The target was SsgA, a sporulation and cell division protein from Actinomycetospora, and the sequence used may represent just one domain of it. The binding site was a mostly helical surface bordered by loops, and the binder was a 113-residue nanobody.

Target sequence: MRVPVVLELVRADRPPVPARVELRYTGAEPYAVLLAFPTAHAREVVWRFSRALLAQGLIEAAGEGDVRLRPLDAPGPDEVVEIELRSPGERALFRAPHEVLRAYLARTQEHIAFGTEHEWLDLDHAVAMLRLAPPTSGVRDVG

Starting nanobody: DVQLQASGGGSVQAGGSLRLSCVASQNISSFISIGWYRQVPGSQRERVALIIAGREIYAGSVEGRFTISRDNAKNSIYLQMNNLKPEDSAVYYCRAMDLNVYWGQGTQVTVSS

Structure prediction before any mutation:
Amino acid sequence: MRVPVVLELVRADRPPVPARVELRYTGAEPYAVLLAFPTAHAREVVWRFSRALLAQGLIEAAGEGDVRLRPLDAPGPDEVVEIELRSPGERALFRAPHEVLRAYLARTQEHIAFGTEHEWLDLDHAVAMLRLAPPTSGVRDVG
Amino acid sequence: DVQLQASGGGSVQAGGSLRLSCVASQNISSFISIGWYRQVPGSQRERVALIIAGREIYAGSVEGRFTISRDNAKNSIYLQMNNLKPEDSAVYYCRAMDLNVYWGQGTQVTVSS
């Protein structure tokens, strides 16, 4: 499952700019969500973090390793979630509409319900061992 | 359209117990989160206990005294409130979230000294 979204990249001394990214979810990794950023030369950087962390970050500030989420502003249609991504010597701040993240999580829930993820790992692991897929370049695992 | 029906409020002396119930009009396993908030007049609603992503989280002020649980067959969640204190007096609301956010009507809990 792939969902194109537009986030706001927060910049310290300048207005925020749009960032076109892709939210992904696969049964091969039922506990994880993927946030893919296009880079130069037809490459991408993929941030991998806990689906439970994303869900908790819609309610209150939450963090695991290099990924932190925090809801901003009062509840309502304009509510946003701040997403902080840390890397060595840098950090990036993004703002996502709360509704966009809710809709994405709802779709992952329809695919694999929370609390049933373990039922998918044994099958997907066995299939992956038989096929041996190559790793993707630029993947970051934060949880 | 999702409906949430909260019940089980009442009056109790400090140290007592109450059990709140919330019945949803749909399968509760379909929600990203479901749980309880409370509000004292003049204050904002505060989180009491939630089931989110298969995990239970509690406000620090109620941890160890309150237990959230669910019964998927009855589309219901419960809040067992033990060792109640006067500061627990509030209107308690059931809340659920999927694509949208849903609130139930409140149920009054009153704890007297």

Residues are numbered sequentially along each chain, not by an antibody scheme. Every structure and binding outcome here is a prediction, with no affinity measurement behind it.

In the starting model, the nanobody's CDR2 and CDR3 covered a hydrophobic patch formed by the target's Ala55, Leu58 and Ile59, while CDR1 lay against target Leu105 and Gln109. The nanobody's framework residue Arg47 formed a salt bridge with target Glu60. Each candidate was made from the best design so far and compared with it.

## Candidate 1: I52M and R55T

Both substitutions fell in CDR2, where Ile52 packed against the target's Ala55 and Ile59, and Arg55 only grazed target Gln56. The pair was predicted to destabilize the complex severely and was dropped. No reliable binding pose emerged. Flexible methionine may have fitted the patch less well than branched isoleucine, but the effect of R55T could not be separated out.

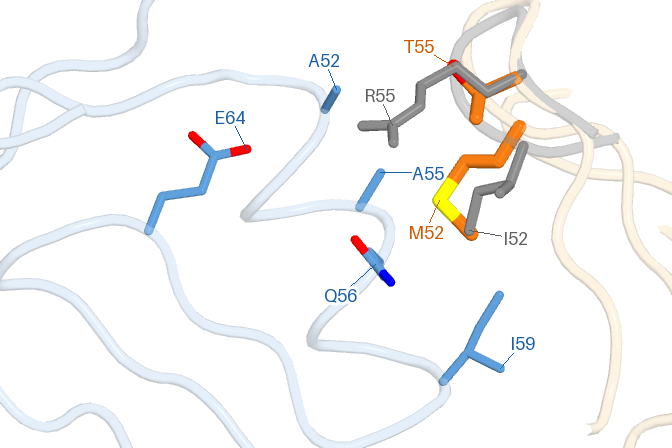
I52M and R55T near target Ala55, Gln56 and Ile59, with old side chains in gray, new ones in orange and target residues in blue. Throughout, dashed lines are the polar contacts of just the one model drawn; a bond that most other predictions lack is treated as absent in the text.

## Candidate 2: S29A and I32G

In CDR1, Ser29 made a backbone hydrogen bond to the target's Gln109, and Ile32 rested on target Leu105. These substitutions were expected to reduce affinity sharply, so the starting design stayed. The candidate could not be placed on the target with confidence. Alanine can still make a backbone hydrogen bond, whereas glycine removes a hydrophobic side chain and loosens a loop. That made I32G the likelier cause, though it was not tested alone.

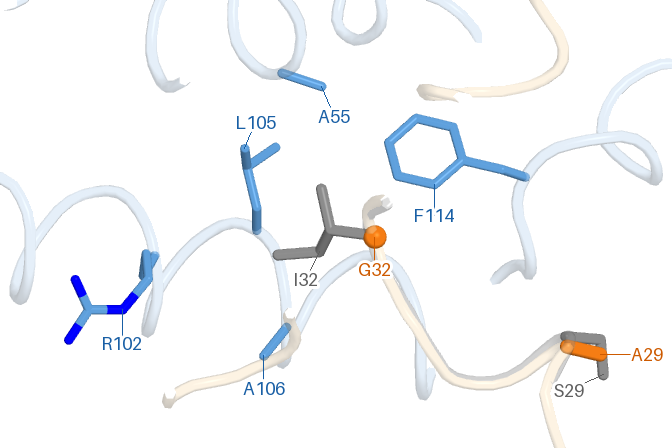
I32G and S29A, with the variant laid onto the earlier design's pose near target Arg102, Leu105 and Ala106.

## Candidate 3: S30R and V101I

Ser30 in CDR1 brushed the target's Gln109, and Val101 in CDR3 packed against target Arg102. Together the substitutions were predicted to improve binding, and both were carried forward. Arg30 still made only slight contact with Gln109, and Ile101 still lay on Arg102. Isoleucine's extra carbon may have covered more of that arginine's nonpolar stem, but the contacts did not show which substitution helped.

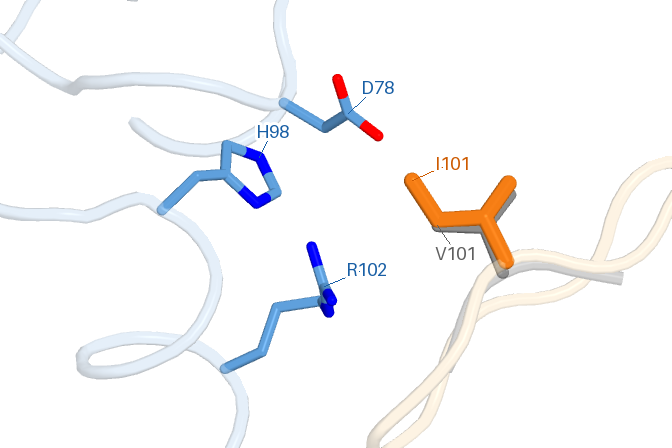
V101I beside target Asp78, His98 and Arg102.

## Candidate 4: G54L

Gly54 in CDR2 made only glancing contact with the target's Phe114. With leucine there, predicted affinity was essentially unchanged, and the substitution was not kept. Leu54 did pack on Phe114. Elsewhere, the nanobody's Ile32, Arg47 and Ile52 gained packing on target Ala55, Glu60 and Gln56, respectively, while Ile32 left target Ala106. The added packing may have been offset by the loss of glycine's backbone freedom.

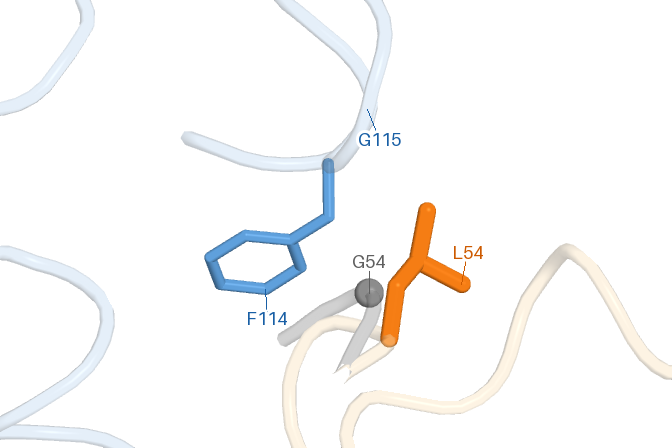
G54L next to target Phe114 and Gly115.

## Candidate 5: R30S and M97N

This candidate restored serine at position 30, where arginine skimmed the target's Gln109. It also replaced Met97 in CDR3, which packed against target Leu58, Ile59 and Arg102. It was predicted to bind worse and was set aside.

The nanobody adopted a different pose, with Ser30 grazing target Phe114. Asn97 hydrogen-bonded to target Gln56 and still touched Ile59, but no longer packed on Leu58 or Arg102. A short polar side chain probably suited this hydrophobic spot poorly, although losing Arg30 may also have mattered.

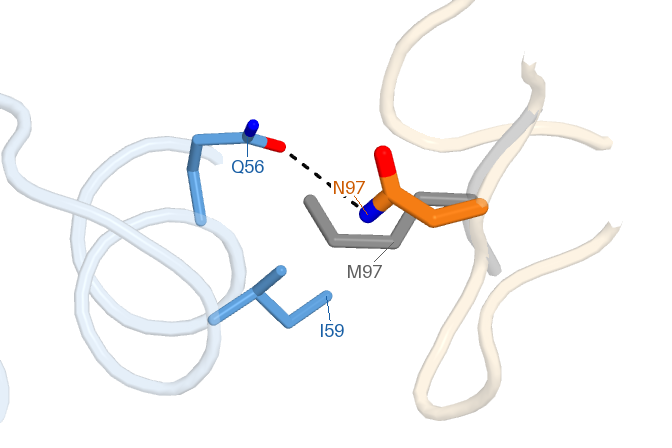
M97N near target Gln56 and Ile59, with the old binder laid onto the new pose.

## Candidate 6: L99S

Leu99 in CDR3 made a backbone hydrogen bond to the target's Arg102 and packed on target Ala103 and Ala106. Serine was predicted to stabilize the complex greatly, and this became the best design so far. Ser99 kept the hydrogen bond and the Ala103 contact but gave up Ala106. The contacts alone did not explain the gain. Perhaps leucine had been crowded against the helix, and a smaller residue let the loop settle.

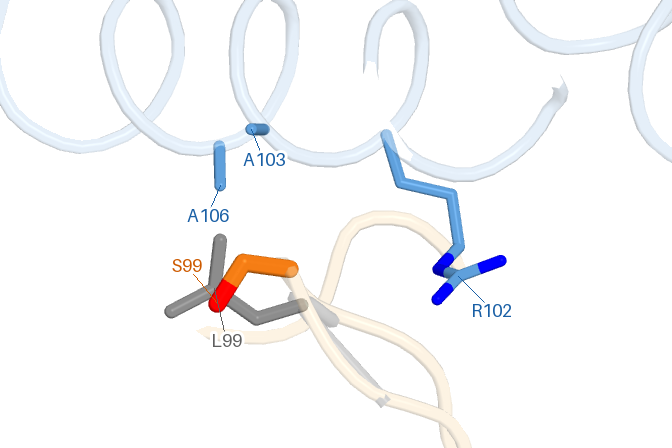
L99S facing target Arg102, Ala103 and Ala106.

## Candidate 7: M97W

The nanobody's Met97, now packed against the target's Leu58 and Arg102, was exchanged for tryptophan. The change was predicted to impair binding heavily and was discarded. Yet Trp97 kept both contacts and also reached target Ile59 and Leu105. Its rigid rings may have been too bulky for a space that methionine could bend to fit. Taken with the asparagine candidate, this suggested that the position needed both nonpolar character and moderate size.

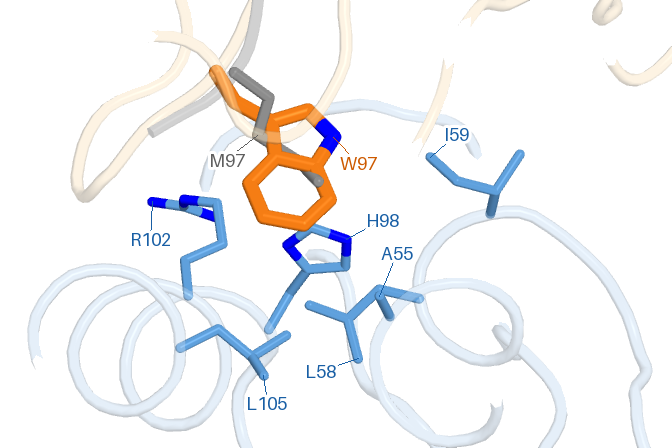
M97W among target Leu58, Ile59, Arg102 and Leu105.

## Candidate 8: D98S

Asp98 in CDR3 had only marginal contact with the target's Arg102 and Ala106. Serine was expected to leave affinity about where it was, and aspartate stayed. Ser98 was just as loosely associated with those residues. Although it lay near an arginine, the negative charge apparently contributed little.

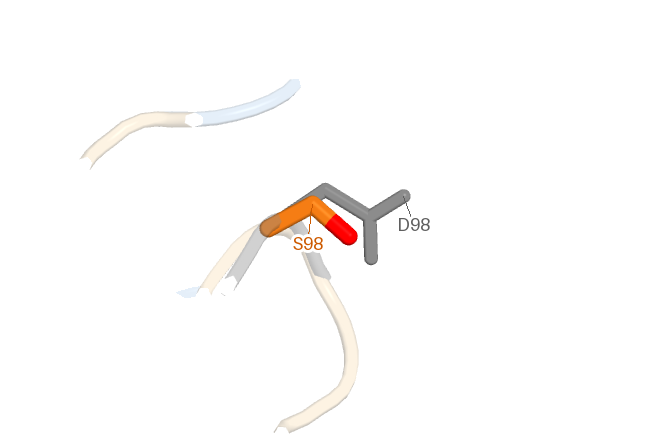
D98S, with no target residue close enough to be drawn.

## Candidate 9: R30Y and A53P

Arg30 in CDR1 lightly touched the target's Gln109, while Ala53 in CDR2 packed on target Ala52 and Phe114. The candidate was predicted to bind about as well as the best design so far and was not adopted.

Tyr30 made a backbone hydrogen bond to Gln109, and Pro53 packed on target Ala55 and Phe114. The nanobody's Ile32 moved from target Ala106 to Arg102, its Ile52 traded target Ala55 and Ile59 for Gln56, and its Ile57 gained contact with target Glu60. These gains and losses may have roughly cancelled.

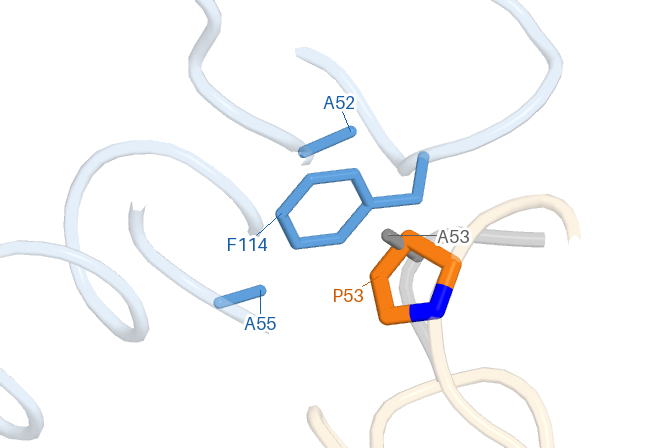
A53P beside target Ala52, Ala55 and Phe114.

## Candidate 10: I52R

Here Ile52 in CDR2, which lay on the target's Ala55 and Ile59, was changed on its own. Arginine was expected to reduce affinity drastically and was rejected. As with the earlier methionine candidate, no dependable pose was found. Burying a charge against nonpolar residues is costly, and both results were consistent with a need for a compact, branched hydrophobic side chain.

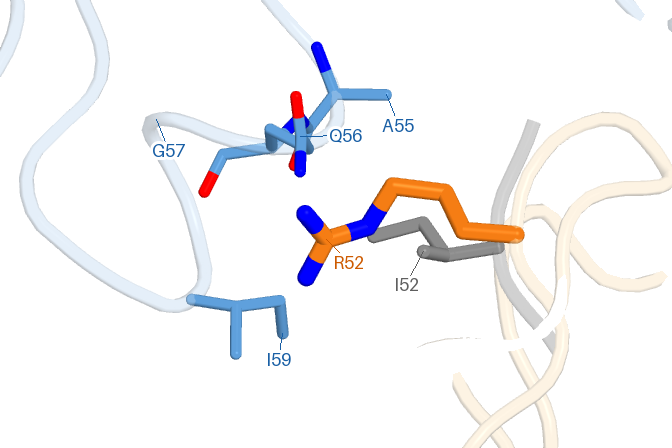
I52R, with the variant laid onto the earlier design's pose near target Ala55, Gln56 and Ile59.

## Candidate 11: A53F and N100E

Ala53 in CDR2 sat against the target's Ala52 and Phe114, and Asn100 in CDR3 was at the fringe of target Arg102. This pair was predicted to bind far worse, and neither substitution was kept. Phe53 packed on target Arg51, Ala55 and Phe114, while Glu100 remained peripheral. The large ring may have crowded a spot that had tolerated proline, but a cost from the glutamate could not be excluded.

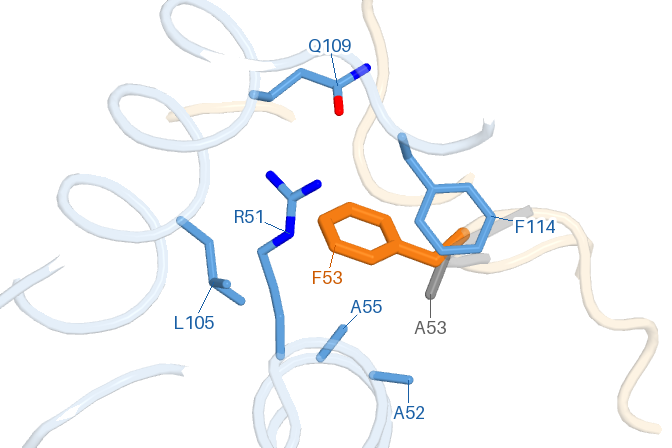
A53F among target Arg51, Ala52, Ala55 and Phe114.

## Candidate 12: I32L

Ile32 in CDR1 packed against the target's Leu105 and Ala106. Its isomer leucine was expected to enhance affinity and was carried forward.

Leu32 kept those contacts and extended to target Arg102 and Gln109. Elsewhere, the nanobody's Arg30 gained a backbone hydrogen bond to Gln109, its Arg95 formed a salt bridge with target Asp78, and its Ile101 packed on Asp78. Leucine branches one carbon farther from the backbone, which may have fitted the helix better and seated both CDR1 and CDR3 more closely.

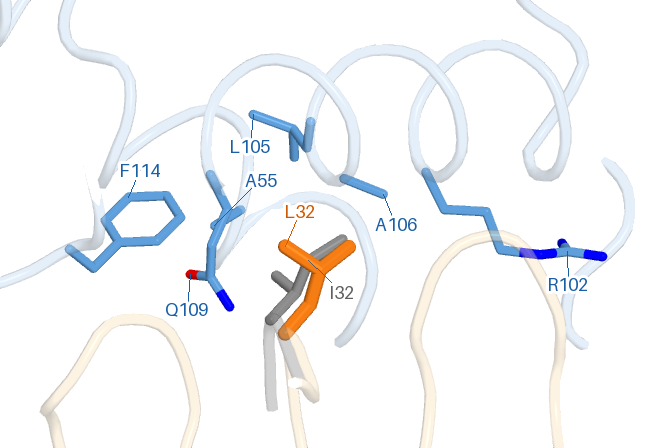
I32L against target Arg102, Leu105, Ala106 and Gln109.

## Candidate 13: R95K and I101L

In CDR3, Arg95 formed the salt bridge with the target's Asp78, and Ile101 packed on target Asp78 and Arg102. The two substitutions were predicted to destabilize the complex strongly and were not retained.

Lys95 had no consistent target contact, Leu101 held only Arg102, and the nanobody's Arg30 lost its hydrogen bond to target Gln109. Lysine keeps the charge but lacks arginine's reach and forked hydrogen-bonding group. Losing the hold on Asp78 was a plausible cause, and either substitution could have contributed.

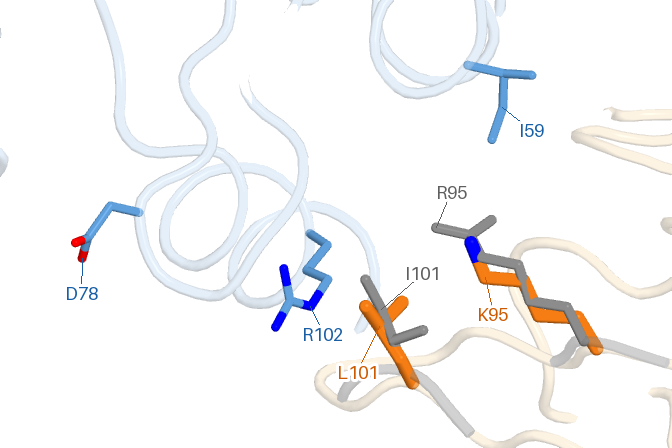
I101L and R95K near target Ile59, Asp78 and Arg102.

## Candidate 14: S99L

Leucine was returned to position 99 of CDR3, where serine made a backbone hydrogen bond to the target's Arg102 and touched target Ala103. The reversal was predicted to impair binding greatly, so serine stayed. Leu99 preserved both local contacts, but the nanobody's Arg95 and Ile101 lost their hold on target Asp78. Serine had now been strongly favored in two backgrounds, supporting the idea that bulk here disturbed the seating of the loop.

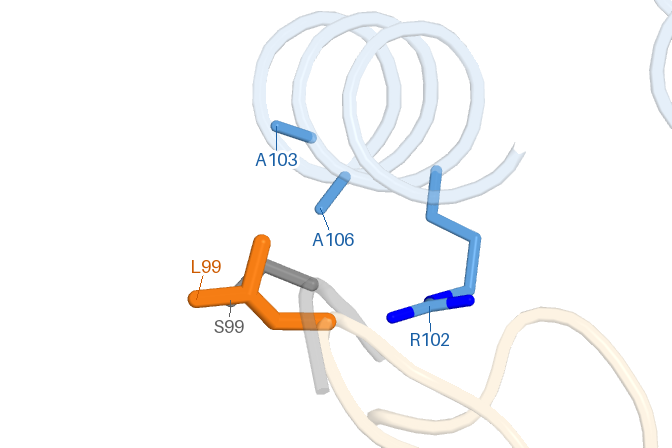
S99L facing target Arg102, Ala103 and Ala106.

## Candidate 15: N100D

Asn100 in CDR3 only brushed the target's Arg102. Aspartate made no appreciable difference to predicted binding and was not kept. Asp100 remained at the margin and formed no salt bridge. This tolerance of a negative charge hinted that A53F had been the larger problem in candidate 11, though glutamate itself was never tested alone.

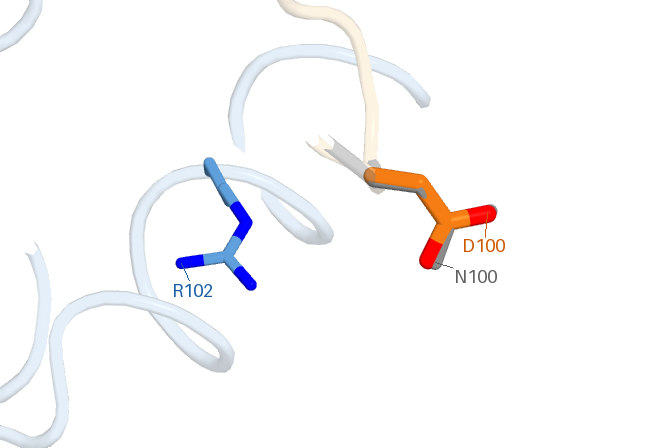
N100D near target Arg102.

## The final design

The best design overall was candidate 12, which carried S30R, I32L, L99S and V101I. It was predicted to bind far better than the starting nanobody, and its interface was modelled with confidence.

Final nanobody: DVQLQASGGGSVQAGGSLRLSCVASQNISRFLSIGWYRQVPGSQRERVALIIAGREIYAGSVEGRFTISRDNAKNSIYLQMNNLKPEDSAVYYCRAMDSNIYWGQGTQVTVSS

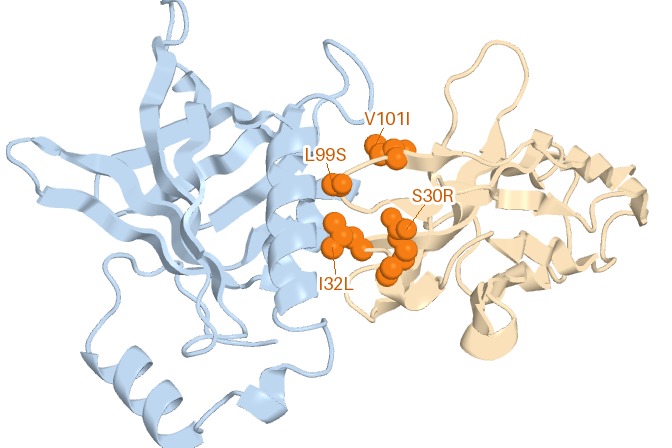
The whole final complex, with the target in pale blue, the binder in pale orange and the side chains that differ from the start as orange spheres.

## What this target wants from a binder

The predictions favored medium-sized hydrophobic side chains at the center of the interface. These were the nanobody's Leu32 along the target helix from Arg102 to Gln109, its Ile52 on target Ala55 and Ile59, and its Met97 on target Leu58 and Arg102. Binder position 99 did best with a small serine, its backbone bonded to Arg102, and position 53 appeared to suit a compact residue beside target Phe114.

Around this core, the favored design held target Asp78 with Arg95 and Ile101, paired Arg47 with target Glu60, and bonded the backbone of Arg30 and Phe31 to target Gln109. Binder positions 54, 98 and 100 offered no predicted gain when changed singly.

The predictions argued against arginine at binder position 52, tryptophan at 97 and leucine at 99. Less certainly, because they came in pairs, they disfavored glycine at 32, methionine at 52, phenylalanine at 53, asparagine at 97, and lysine at 95 with leucine at 101. Overall, they favored side chains that fitted the available space over larger ones that simply touched more of the target.